# Fitting a Nanobody to a Strand Edge and a Charged Helix on a UspA Domain Protein

How does a binder hold a surface that is greasy in one spot, charged in the next, and bordered by the bare edge of a strand? That is the problem posed by this target, a UspA domain-containing protein from an annelid. The binder is a nanobody, a single antibody domain that reaches its target largely through three loops, CDR1 to CDR3. No binding was measured here: every structure and every outcome below is computed by a prediction model.

Both chains are numbered sequentially from their first residue, not by an antibody scheme.

Target sequence: MKKVLIPIDWSDNAERAFDWYVYHLHRKGITVILSHFIEASKEKELREKQEKLQELQEVYENRLLQLKIEYLWLTGHGGSPGEFIVKTAHAEQVDMIIMGARGLCKIKKTILGSVSDYVIQKAKQPVLICKKS

Starting nanobody: QVQLQESGGGLVQAGGSLRLSCAVSGSGYIPPAVDWYRQAPGKQRELVASLSNDGITNYADSVKGRFTITRDNAKNTVYLQMNSLKPEDTAVYYCHAEFTFDDDPDFTVSYWGQGTQVTVSS

Computed backbone of the complex, before any changes:
């Protein structure tokens, strides 16, 4: 296993998935691809959200740097968050996708959430879903 | 897969010059727009210079006339030439490359460098 994709946002579910990966799966030589989908309908909103991503990026990057984990930071917009995850997983040739059950979009219900359901159905890579325990 | 590497930062005296480099490439994408951002300690990240994929440049007012963004297509490298540096220019500088998938233009993906430190001493 050389690359893992971990979609993140400000949710506890995303942080739990990241923490679980770091504690249980990470090994020297694995590159972590952190990704964030920007939900914006207008260019001005997109620019404002891009500027505010520094806080999210700093939190996760600082943890990866302290742990000496190699990483790549990417963001995206256009389409949907599930499609973005699947397309970036393919383009970066990741070995696994690691995500929380919910909190990667504004869908509020079900055990898995609509984004994780889409990724499980469409991704060709193994998908690990971290549940609340 | 995208490759992105920043370089060229360092310590320089006020009035001096530095040239930052962002080597960026990716197959399966339309060629990128490339921007430089900077973030001083405790401040919000700000756009410094942008270069569109068709060659249009823009600059923050605070750097106009002092900074120049250029592209060398043969090397897949974008440069930020920084002249007449001031202590206020001290920051971590980030390369930001914005790609569109060549088989699905509905999606835009942005890659961020890890940053290069620029320190301007007075």
């Amino acid at each position: 296993m050389k690359k893992v994709l971990i979609p993140i946002d400000w949710s506890d579910n995303a942080e739990r998935a990241f923490d679980w990966y770091v504690y249980h799966l990470h090994r020297k030589g694995i590159t972590v691809i952190l990704s964030h989908f920007i939900e914006a309908s207008k260019e001005k909103e997109l620019r404002e959200k891009q500027e505010k991503l520094q806080e999210l990026q700093e939190v996760y990057e600082n943890r990866l740097l302290q742990l000496k984990i190699e990483y790549l930071w990417l963001t995206g917009h256009g389409g949907s968050p599930g499609e973005f995850i699947v397309k970036t997983a393919h383009a970066e040739q990741v070995d696994m996708i690691i995500m929380g059950a919910r909190g990667l979009c504004k869908i509020k219900k079900t055990i898995l959430g609509s984004v994780s359901d889409y990724v499980i159905q469409k991704a060709k890579q193994p998908v690990l879903i971290c549940k609340k325990s | 897969q995208v490759q992105l590497q920043e370089s060229g930062g360092g310590l320089v005296q006020a009035g001096g010059s530095l040239r930052l480099s962002c080597a960026v490439s990716g197959s399966g994408y339309i060629p990128p727009a490339v921007d430089w951002y900077r973030q001083a300690p405790g401040k919000q990240r700000e756009l410094v210079a942008s270069l569109s994929n068709d060659g249009i440049t823009n600059y923050a007012d605070s750097v106009k006339g002092r900074f120049t963004i250029t592209r060398d297509n043969a090397k897949n490298t974008v440069y930020l030439q920084m002249n007449s540096l001031k202590p206020e220019d001290t920051a971590v500088y980030y390369c930001h490359a914005e790609f569109t998938f060549d088989d699905d233009p509905d999606f835009t993906v942005s890659y961020w460098g890890q940053g290069t430190q620029v320190t301007v001493s007075s």

On the target, the strand W73 to H77 offers backbone groups that want hydrogen-bonding partners. Beside it, a helix presents K87 between the acids E83 and E92, with greasy F84 and A91 close by. A second helix adds R47, Q50 and Q54. In the starting model, the binder's CDR3 runs along the strand, pairing backbone to backbone at H77 and T75, while its side chains reach the K87 helix. Each variant below is made from the best design so far.

## F101L + D103Y + D106S + T108I

Problem: Would F101L + D103Y + D106S + T108I, all in CDR3, strengthen the predicted grip on the target?

Solution: No, the grip is predicted to weaken, and the starting design remains the best so far. Binder F101 lies against target K87 and A91; L101 keeps only K87. D103 forms a salt bridge with K87, and Y103 finds no lasting partner. D106 sits at the margin near H77, G78 and G79, and S106 loses even that. I108 keeps both the backbone pairing and the side-chain contact with H77. Losing a negative charge opposite K87 probably hurts, though four edits share the result.

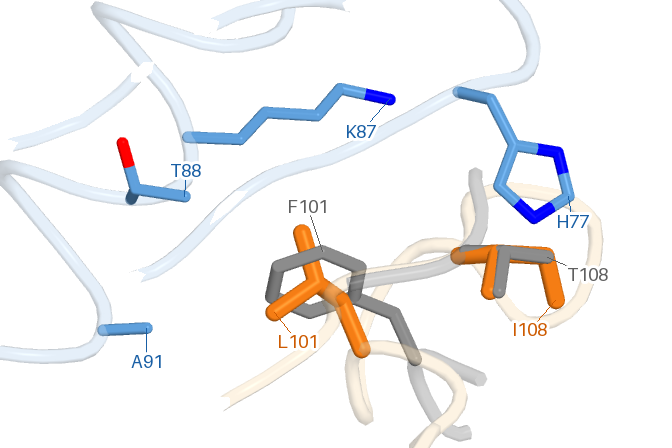
Close-up of T108I and F101L, with target residues H77, K87, T88 and A91; the old side chains are gray, the new ones orange and the target's residues blue. Dashes in these pictures mark polar contacts in a single prediction; the discussion ignores those that don't recur across predictions.

## F101P + F107I + Y111F

Problem: Would the F101P + F107I + Y111F variant be expected to bind the target less well than the best design so far?

Solution: Yes, far less well by prediction, so the starting design is kept. The three CDR3 residues do visible work beforehand: F101 rests on K87 and A91, F107 covers G78, G79, E83, F84 and K87, and Y111 touches L72, L74 and E92 while hydrogen-bonding to E92. The model cannot place the variant reliably, so no new contacts can be read. Proline's stiffness at 101 is one possible cause, but the edits cannot be separated.

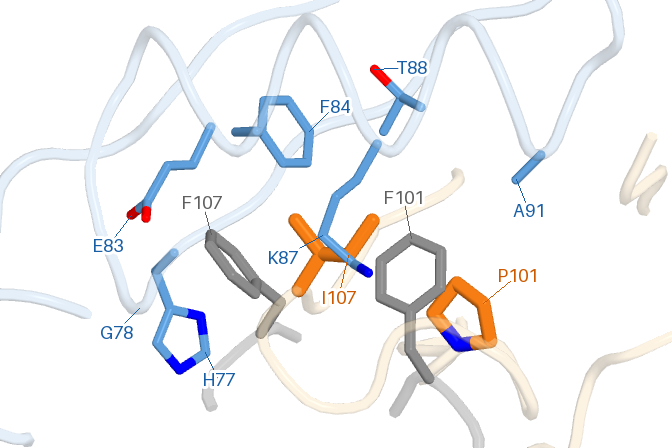
Close-up of F107I and F101P, the variant laid onto the earlier design's pose, with target residues H77, G78, E83, F84, K87, T88 and A91.

## D35P + E98M + D104L + Y111F

Problem: Is this nanobody a worse predicted binder after D35P in CDR1 and E98M + D104L + Y111F in CDR3?

Solution: Yes, it is predicted to bind worse, and the starting design stays in place. The binder also lands differently on the target. D104 gives up its salt bridge with K87, and L104 settles on W20 instead. Y111 leaves L72, L74 and E92, and F111 now meets P126. M98 lies loosely near I120 and I129, where E98 had been at the edge of Q50 and H77. D35 had only a slight contact with R47, and P35 has none. Swapping three acids for uncharged residues probably weakens the pull of the original, charged site.

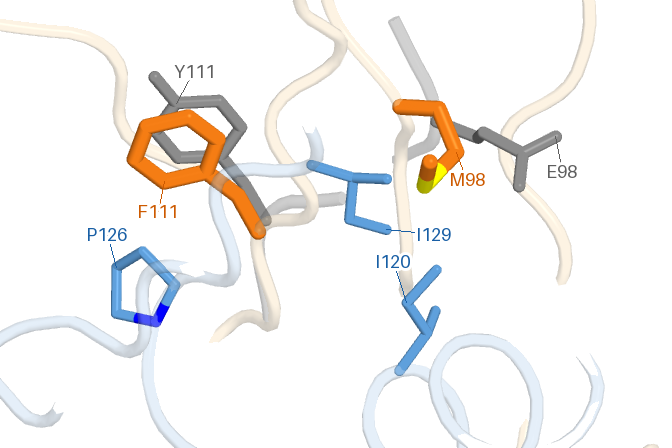
Close-up of Y111F and E98M, the old binder laid onto the new pose, with target residues I120, P126 and I129.

## V109T

Problem: Would V109T, a single edit in CDR3, strengthen how the binder is predicted to hold the target?

Solution: No, the predicted hold becomes far weaker, and the best design so far is unchanged. V109 nestles against L74 and F84, two greasy target residues. Threonine is about the same size but carries a polar hydroxyl, which likely suits that spot poorly. With T109 the model no longer finds a dependable placement, so the new contacts are unknown. Since nothing else changes, the loss belongs to this edit.

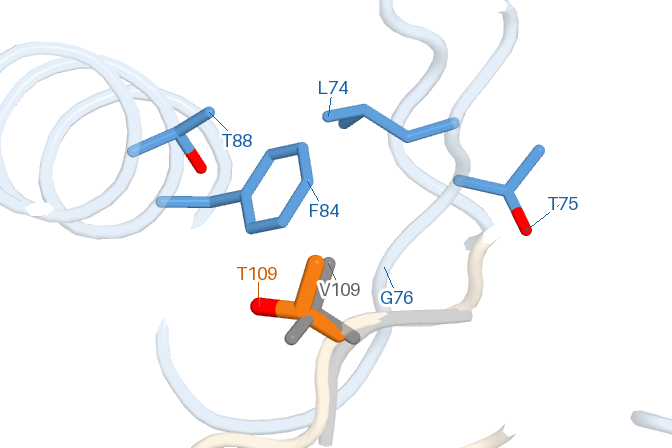
Close-up of V109T, with target residues L74, T75, G76, F84 and T88.

## Y29F + E98D + F107I + T108G

Problem: Would the variant with Y29F in CDR1 and E98D + F107I + T108G in CDR3 be predicted to bind less well than the best design so far?

Solution: No, it is predicted to bind better, and it becomes the best design so far. F29 now lies on A91, where Y29 had only a marginal contact with A91 and E92. D98 hydrogen-bonds to H77, which E98 merely neared. I107 covers less than F107 did, keeping E83 and K87. G108 drops the side-chain contact with H77 but keeps the backbone pairing. There are costs: Q39 loses E58, Q44 and R45 lose Q54, and D104 sits near E83, which is also negative. The new contacts at 29 and 98 may outweigh these, but the four edits share the credit.

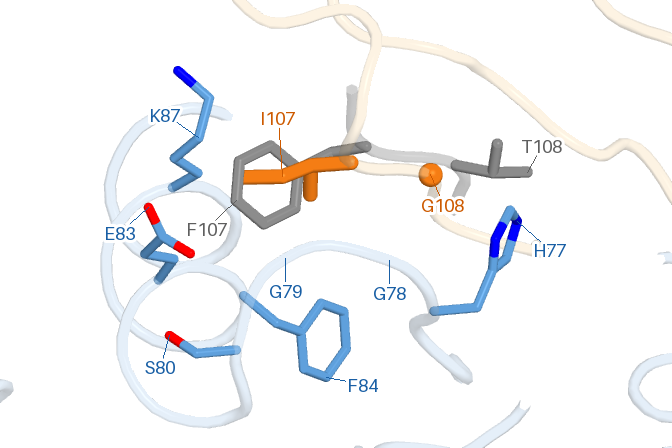
Close-up of F107I and T108G, with target residues H77, G78, G79, S80, E83, F84 and K87.

## F101Y + D104E + G108L + Y111I

Problem: Is the nanobody a worse predicted binder once F101Y + D104E + G108L + Y111I are made in CDR3?

Solution: Yes, it is predicted to be far worse, and the best design so far does not change. The binder shifts to another placement. L108 pairs its backbone with I129 and rests against it, where G108 had paired with H77. Y101 finds nothing steady, while F101 had K87. E104 skirts W20 and H24 instead of lying on K87. I111 only grazes P126, giving up L74 and the hydrogen bond to E92. Greasy leucine may favor the patch around I129, though no single edit can be blamed.

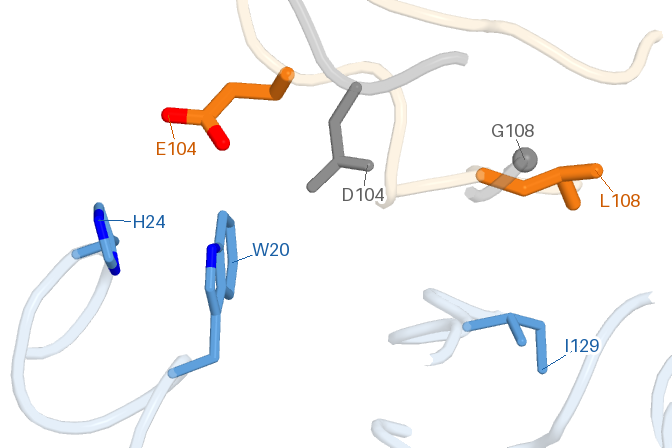
Close-up of G108L and D104E, the old binder laid onto the new pose, with target residues W20, H24 and I129.

## D104G + G108P + Y111H

Problem: Would D104G + G108P + Y111H, again in CDR3, strengthen the predicted binding?

Solution: No, binding is predicted to be far weaker, so this variant is set aside. Before the edits, D104 lies on K87 but close to acidic E83, G108 pairs its backbone with H77, and Y111 meets L74 and E92. Afterwards the placement is too uncertain to read. Proline lacks the backbone N–H that other residues have, so it may interfere with pairing at 108. The other two edits could matter as well.

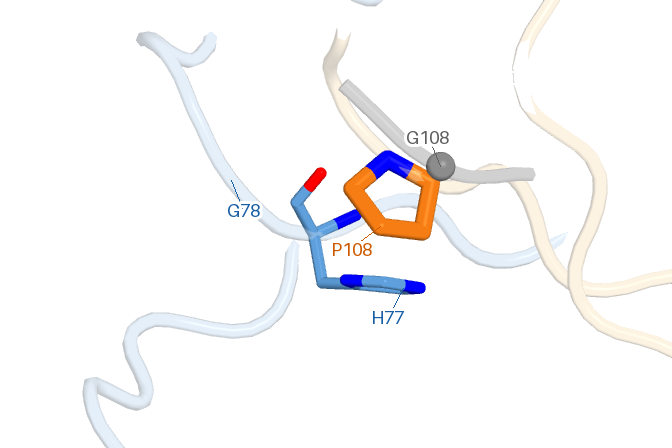
Close-up of G108P, the variant laid onto the earlier design's pose, with target residues H77 and G78.

## D35S + I107V + Y111F

Problem: Would the variant with D35S in CDR1 and I107V + Y111F in CDR3 be expected to bind less well than the best design so far?

Solution: Yes, far less well by prediction, and the best design so far stands. Yet most contacts survive. V107 still covers E83 and K87, position 35 has no steady partner before or after, and D104 even gains a salt bridge with K87. The clear loss is at 111: F111 stays on L74 but no longer meets E92. Phenylalanine has no hydroxyl with which to replace that hydrogen bond. This may contribute, but it hardly accounts for so large a drop.

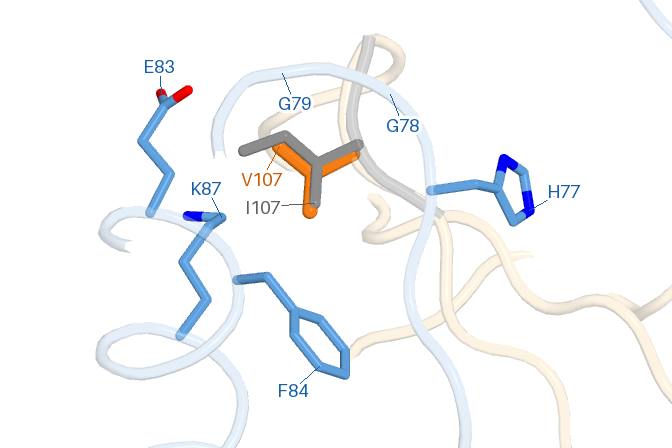
Close-up of I107V, with target residues H77, G78, G79, E83, F84 and K87.

## D35L + D106A + V109Y + S110Y

Problem: Is this a worse predicted binder with D35L in CDR1 and D106A + V109Y + S110Y in CDR3?

Solution: Yes, far worse in the prediction, and nothing is carried forward. V109 had filled the space against L74 and F84, S110 had paired its backbone with T75, and D106 had brushed H77, G78 and G79. D35 had no steady contact. The model gives no trustworthy placement for the variant. Tyrosine is much bulkier than valine and may not fit at 109, but with four edits that remains a guess.

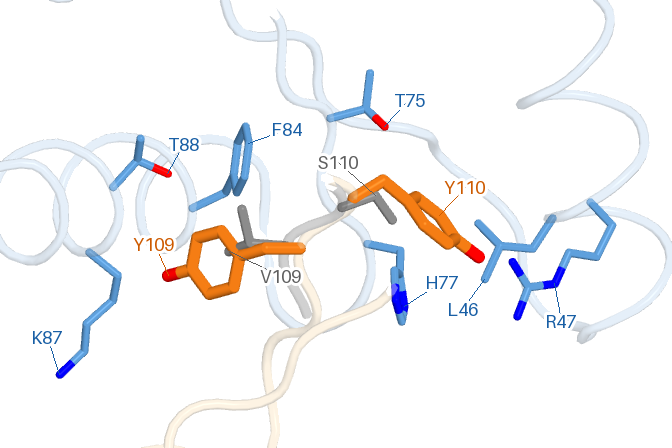
Close-up of S110Y and V109Y, with target residues L46, R47, T75, H77, F84, K87 and T88.

## T100A + D106S + S110Y

Problem: Would T100A + D106S + S110Y in CDR3 strengthen the binder's predicted grip?

Solution: Yes, the grip is predicted to be stronger, and this variant becomes the best design so far. Y110 keeps the backbone pairing with T75 and spreads its side chain over L46, Q50, T75 and H77. I107 also reaches G79. Position 100 touches nothing before or after, and S106 keeps the faint contacts of D106. Elsewhere Q1 loses A91, V2 loses E92, and W112 loses its side-chain contact with W73. The broad aromatic surface of Y110 is the likeliest source of the gain, though the edits were not tested apart.

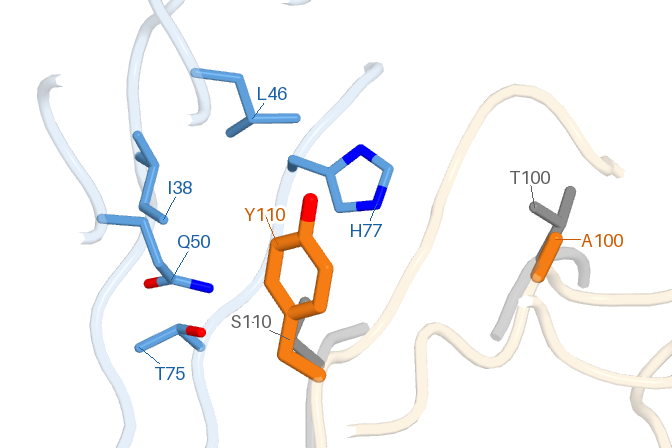
Close-up of S110Y and T100A, with target residues I38, L46, Q50, T75 and H77.

## S50L + H96W + Y110I

Problem: Would the variant with S50L in CDR2, H96W and Y110I in CDR3 be predicted to bind less well than the best design so far?

Solution: Yes, far less well, so the best design so far is retained. The binder again moves to a different placement. L50 rests on K108, W96 lies loosely by K108 and I120, and I110 sits on I120 while pairing its backbone with V127. Gone are Y110's contacts with L46, Q50, T75 and H77, along with the faint ones of S50 to R47 and H96 to Q50. More greasy surface at 50 and 96 may favor the other site, but the share of each edit is unknown.

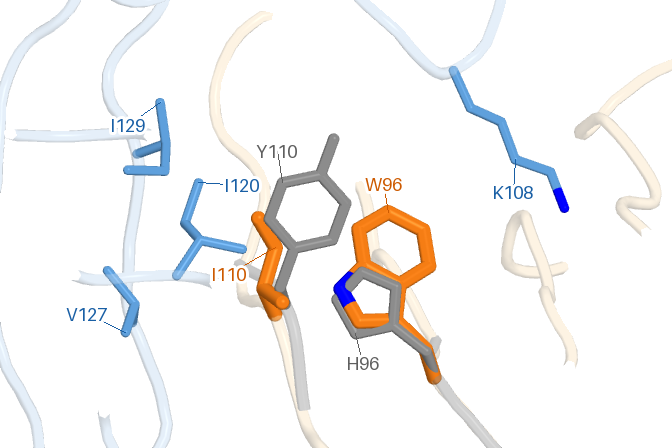
Close-up of Y110I and H96W, the old binder laid onto the new pose, with target residues K108, I120, V127 and I129.

## P32L

Problem: Is the nanobody a worse predicted binder after P32L, a single edit in CDR1?

Solution: No, it is predicted to bind better, and P32L joins the best design so far. Neither P32 nor L32 touches the target. Around them, I107 gains F84 and loses G79, R45 loses its hydrogen bond to Q57, and Y110 moves off L46. These mixed changes do not explain the gain. The benefit belongs to this edit, but its cause stays open.

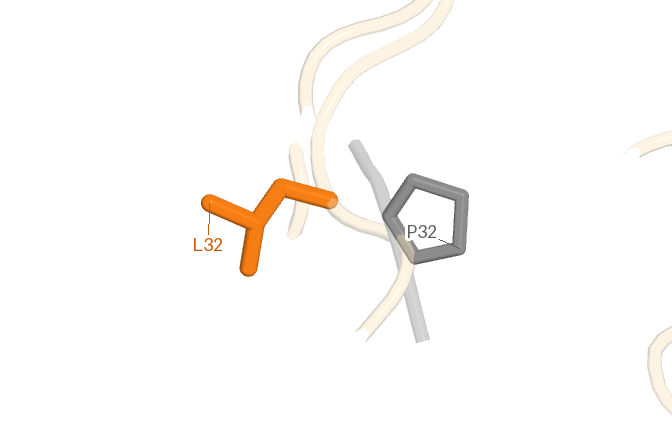
Close-up of P32L, with no target residue close enough to be drawn.

## G108T

Problem: Would G108T in CDR3, which restores the starting residue, strengthen the predicted hold?

Solution: No, the hold is predicted to be far weaker, and glycine stays. T108 still pairs its backbone with H77, so the damage shows elsewhere: D35 loses its salt bridge with R47, and D98 loses all its contact with H77. Q1 regains A91, D104 lies on K87 and Y110 touches T75, but these gains do not compensate. The added side chain may crowd its surroundings. As the only edit, it carries the whole effect in this design.

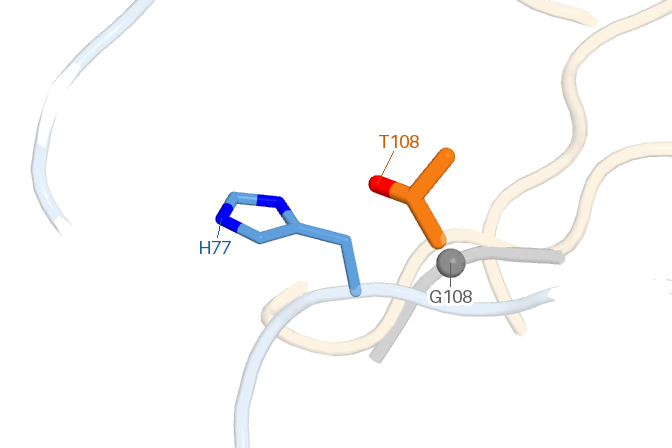
Close-up of G108T, with target residue H77.

## A33S + N58K + Y110S

Problem: Would A33S in CDR1, N58K in CDR2 and Y110S in CDR3 give a variant predicted to bind less well than the best design so far?

Solution: Yes, far less well, and the best design so far holds its place. Positions 33 and 58 have no steady contact before or after. S110 keeps the backbone pairing with T75 and hydrogen-bonds to Q50, but the tyrosine's cover over Q50 and H77 is gone. D35 loses R47, and D98 no longer rests against H77. New hydrogen bonds from Q1 to A91, V2 to E92 and R45 to Q57 do not make up for this. Serine is probably too small to replace the ring, although three edits were made.

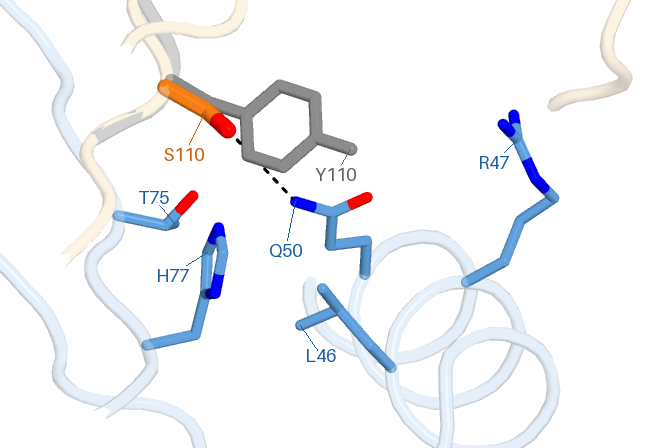
Close-up of Y110S, with target residues L46, R47, Q50, T75 and H77.

## D54S + D98G + Y110S

Problem: Is this a worse predicted binder with D54S in CDR2 and D98G + Y110S in CDR3?

Solution: Yes, it is predicted to be far worse, so the best design so far remains. G98 has no side chain with which to replace D98's hydrogen bond and contact with H77. S110 retains only the backbone pairing with T75, losing Q50 and H77. Position 54 touches nothing either way. Q1 gains A91 and E92, and D104 lies on K87, without rescuing the variant. Two side chains that met H77 are lost together, which probably matters, but their shares cannot be told apart.

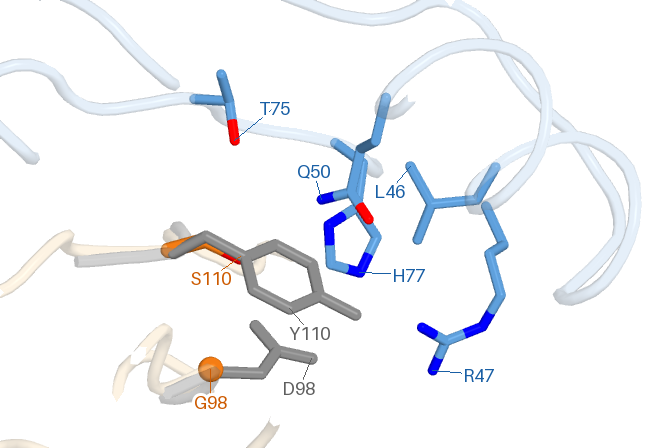
Close-up of Y110S and D98G, with target residues L46, R47, Q50, T75 and H77.

## The overall best design

The overall best is the design that took up P32L. It carries Y29F + P32L + E98D + T100A + D106S + F107I + T108G + S110Y and is predicted to bind far better than the start.

Final nanobody: QVQLQESGGGLVQAGGSLRLSCAVSGSGFIPLAVDWYRQAPGKQRELVASLSNDGITNYADSVKGRFTITRDNAKNTVYLQMNSLKPEDTAVYYCHADFAFDDDPSIGVYYWGQGTQVTVSS

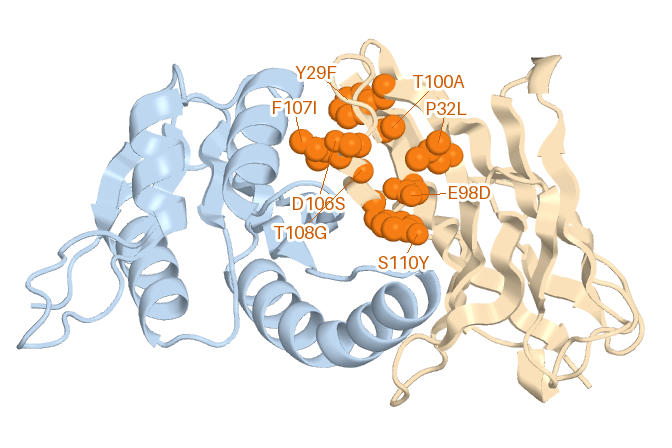
The whole final complex, with the target pale blue, the binder pale orange and the side chains that differ from the start as orange spheres.

## What this target wants from a binder

The predictions favor a CDR3 that pairs with the target strand through its backbone at 108 and 110, with side chains matched to each neighbor. Position 109 wants a compact, greasy residue against L74 and F84: valine serves, threonine alone is costly, and tyrosine appears only in a failed combination. Position 108 favors glycine over threonine in the improved design; leucine and proline also fare badly there, though in company.

At 110, tyrosine's broad ring over Q50 and H77 looks useful, while serine and isoleucine occur only in weaker variants. At 111, tyrosine reaches both L74 and E92, and every variant replacing it is worse, always alongside other edits. Aspartate at 98 suits H77, and phenylalanine at 29 suits A91, with the same caution. Isoleucine at 107 is acceptable beside E83, F84 and K87, but its own effect is not isolated.

Near K87, the predictions favor keeping F101 and the acid D103; D104 is less clear-cut, because E83 is close. Leucine at 32 helps on its own, for reasons the contacts do not show. What to avoid is polarity at 109, a side chain at 108 and, more tentatively, extra greasy residues at 50, 96, 98 or 104, which appear in variants that settle elsewhere on the target.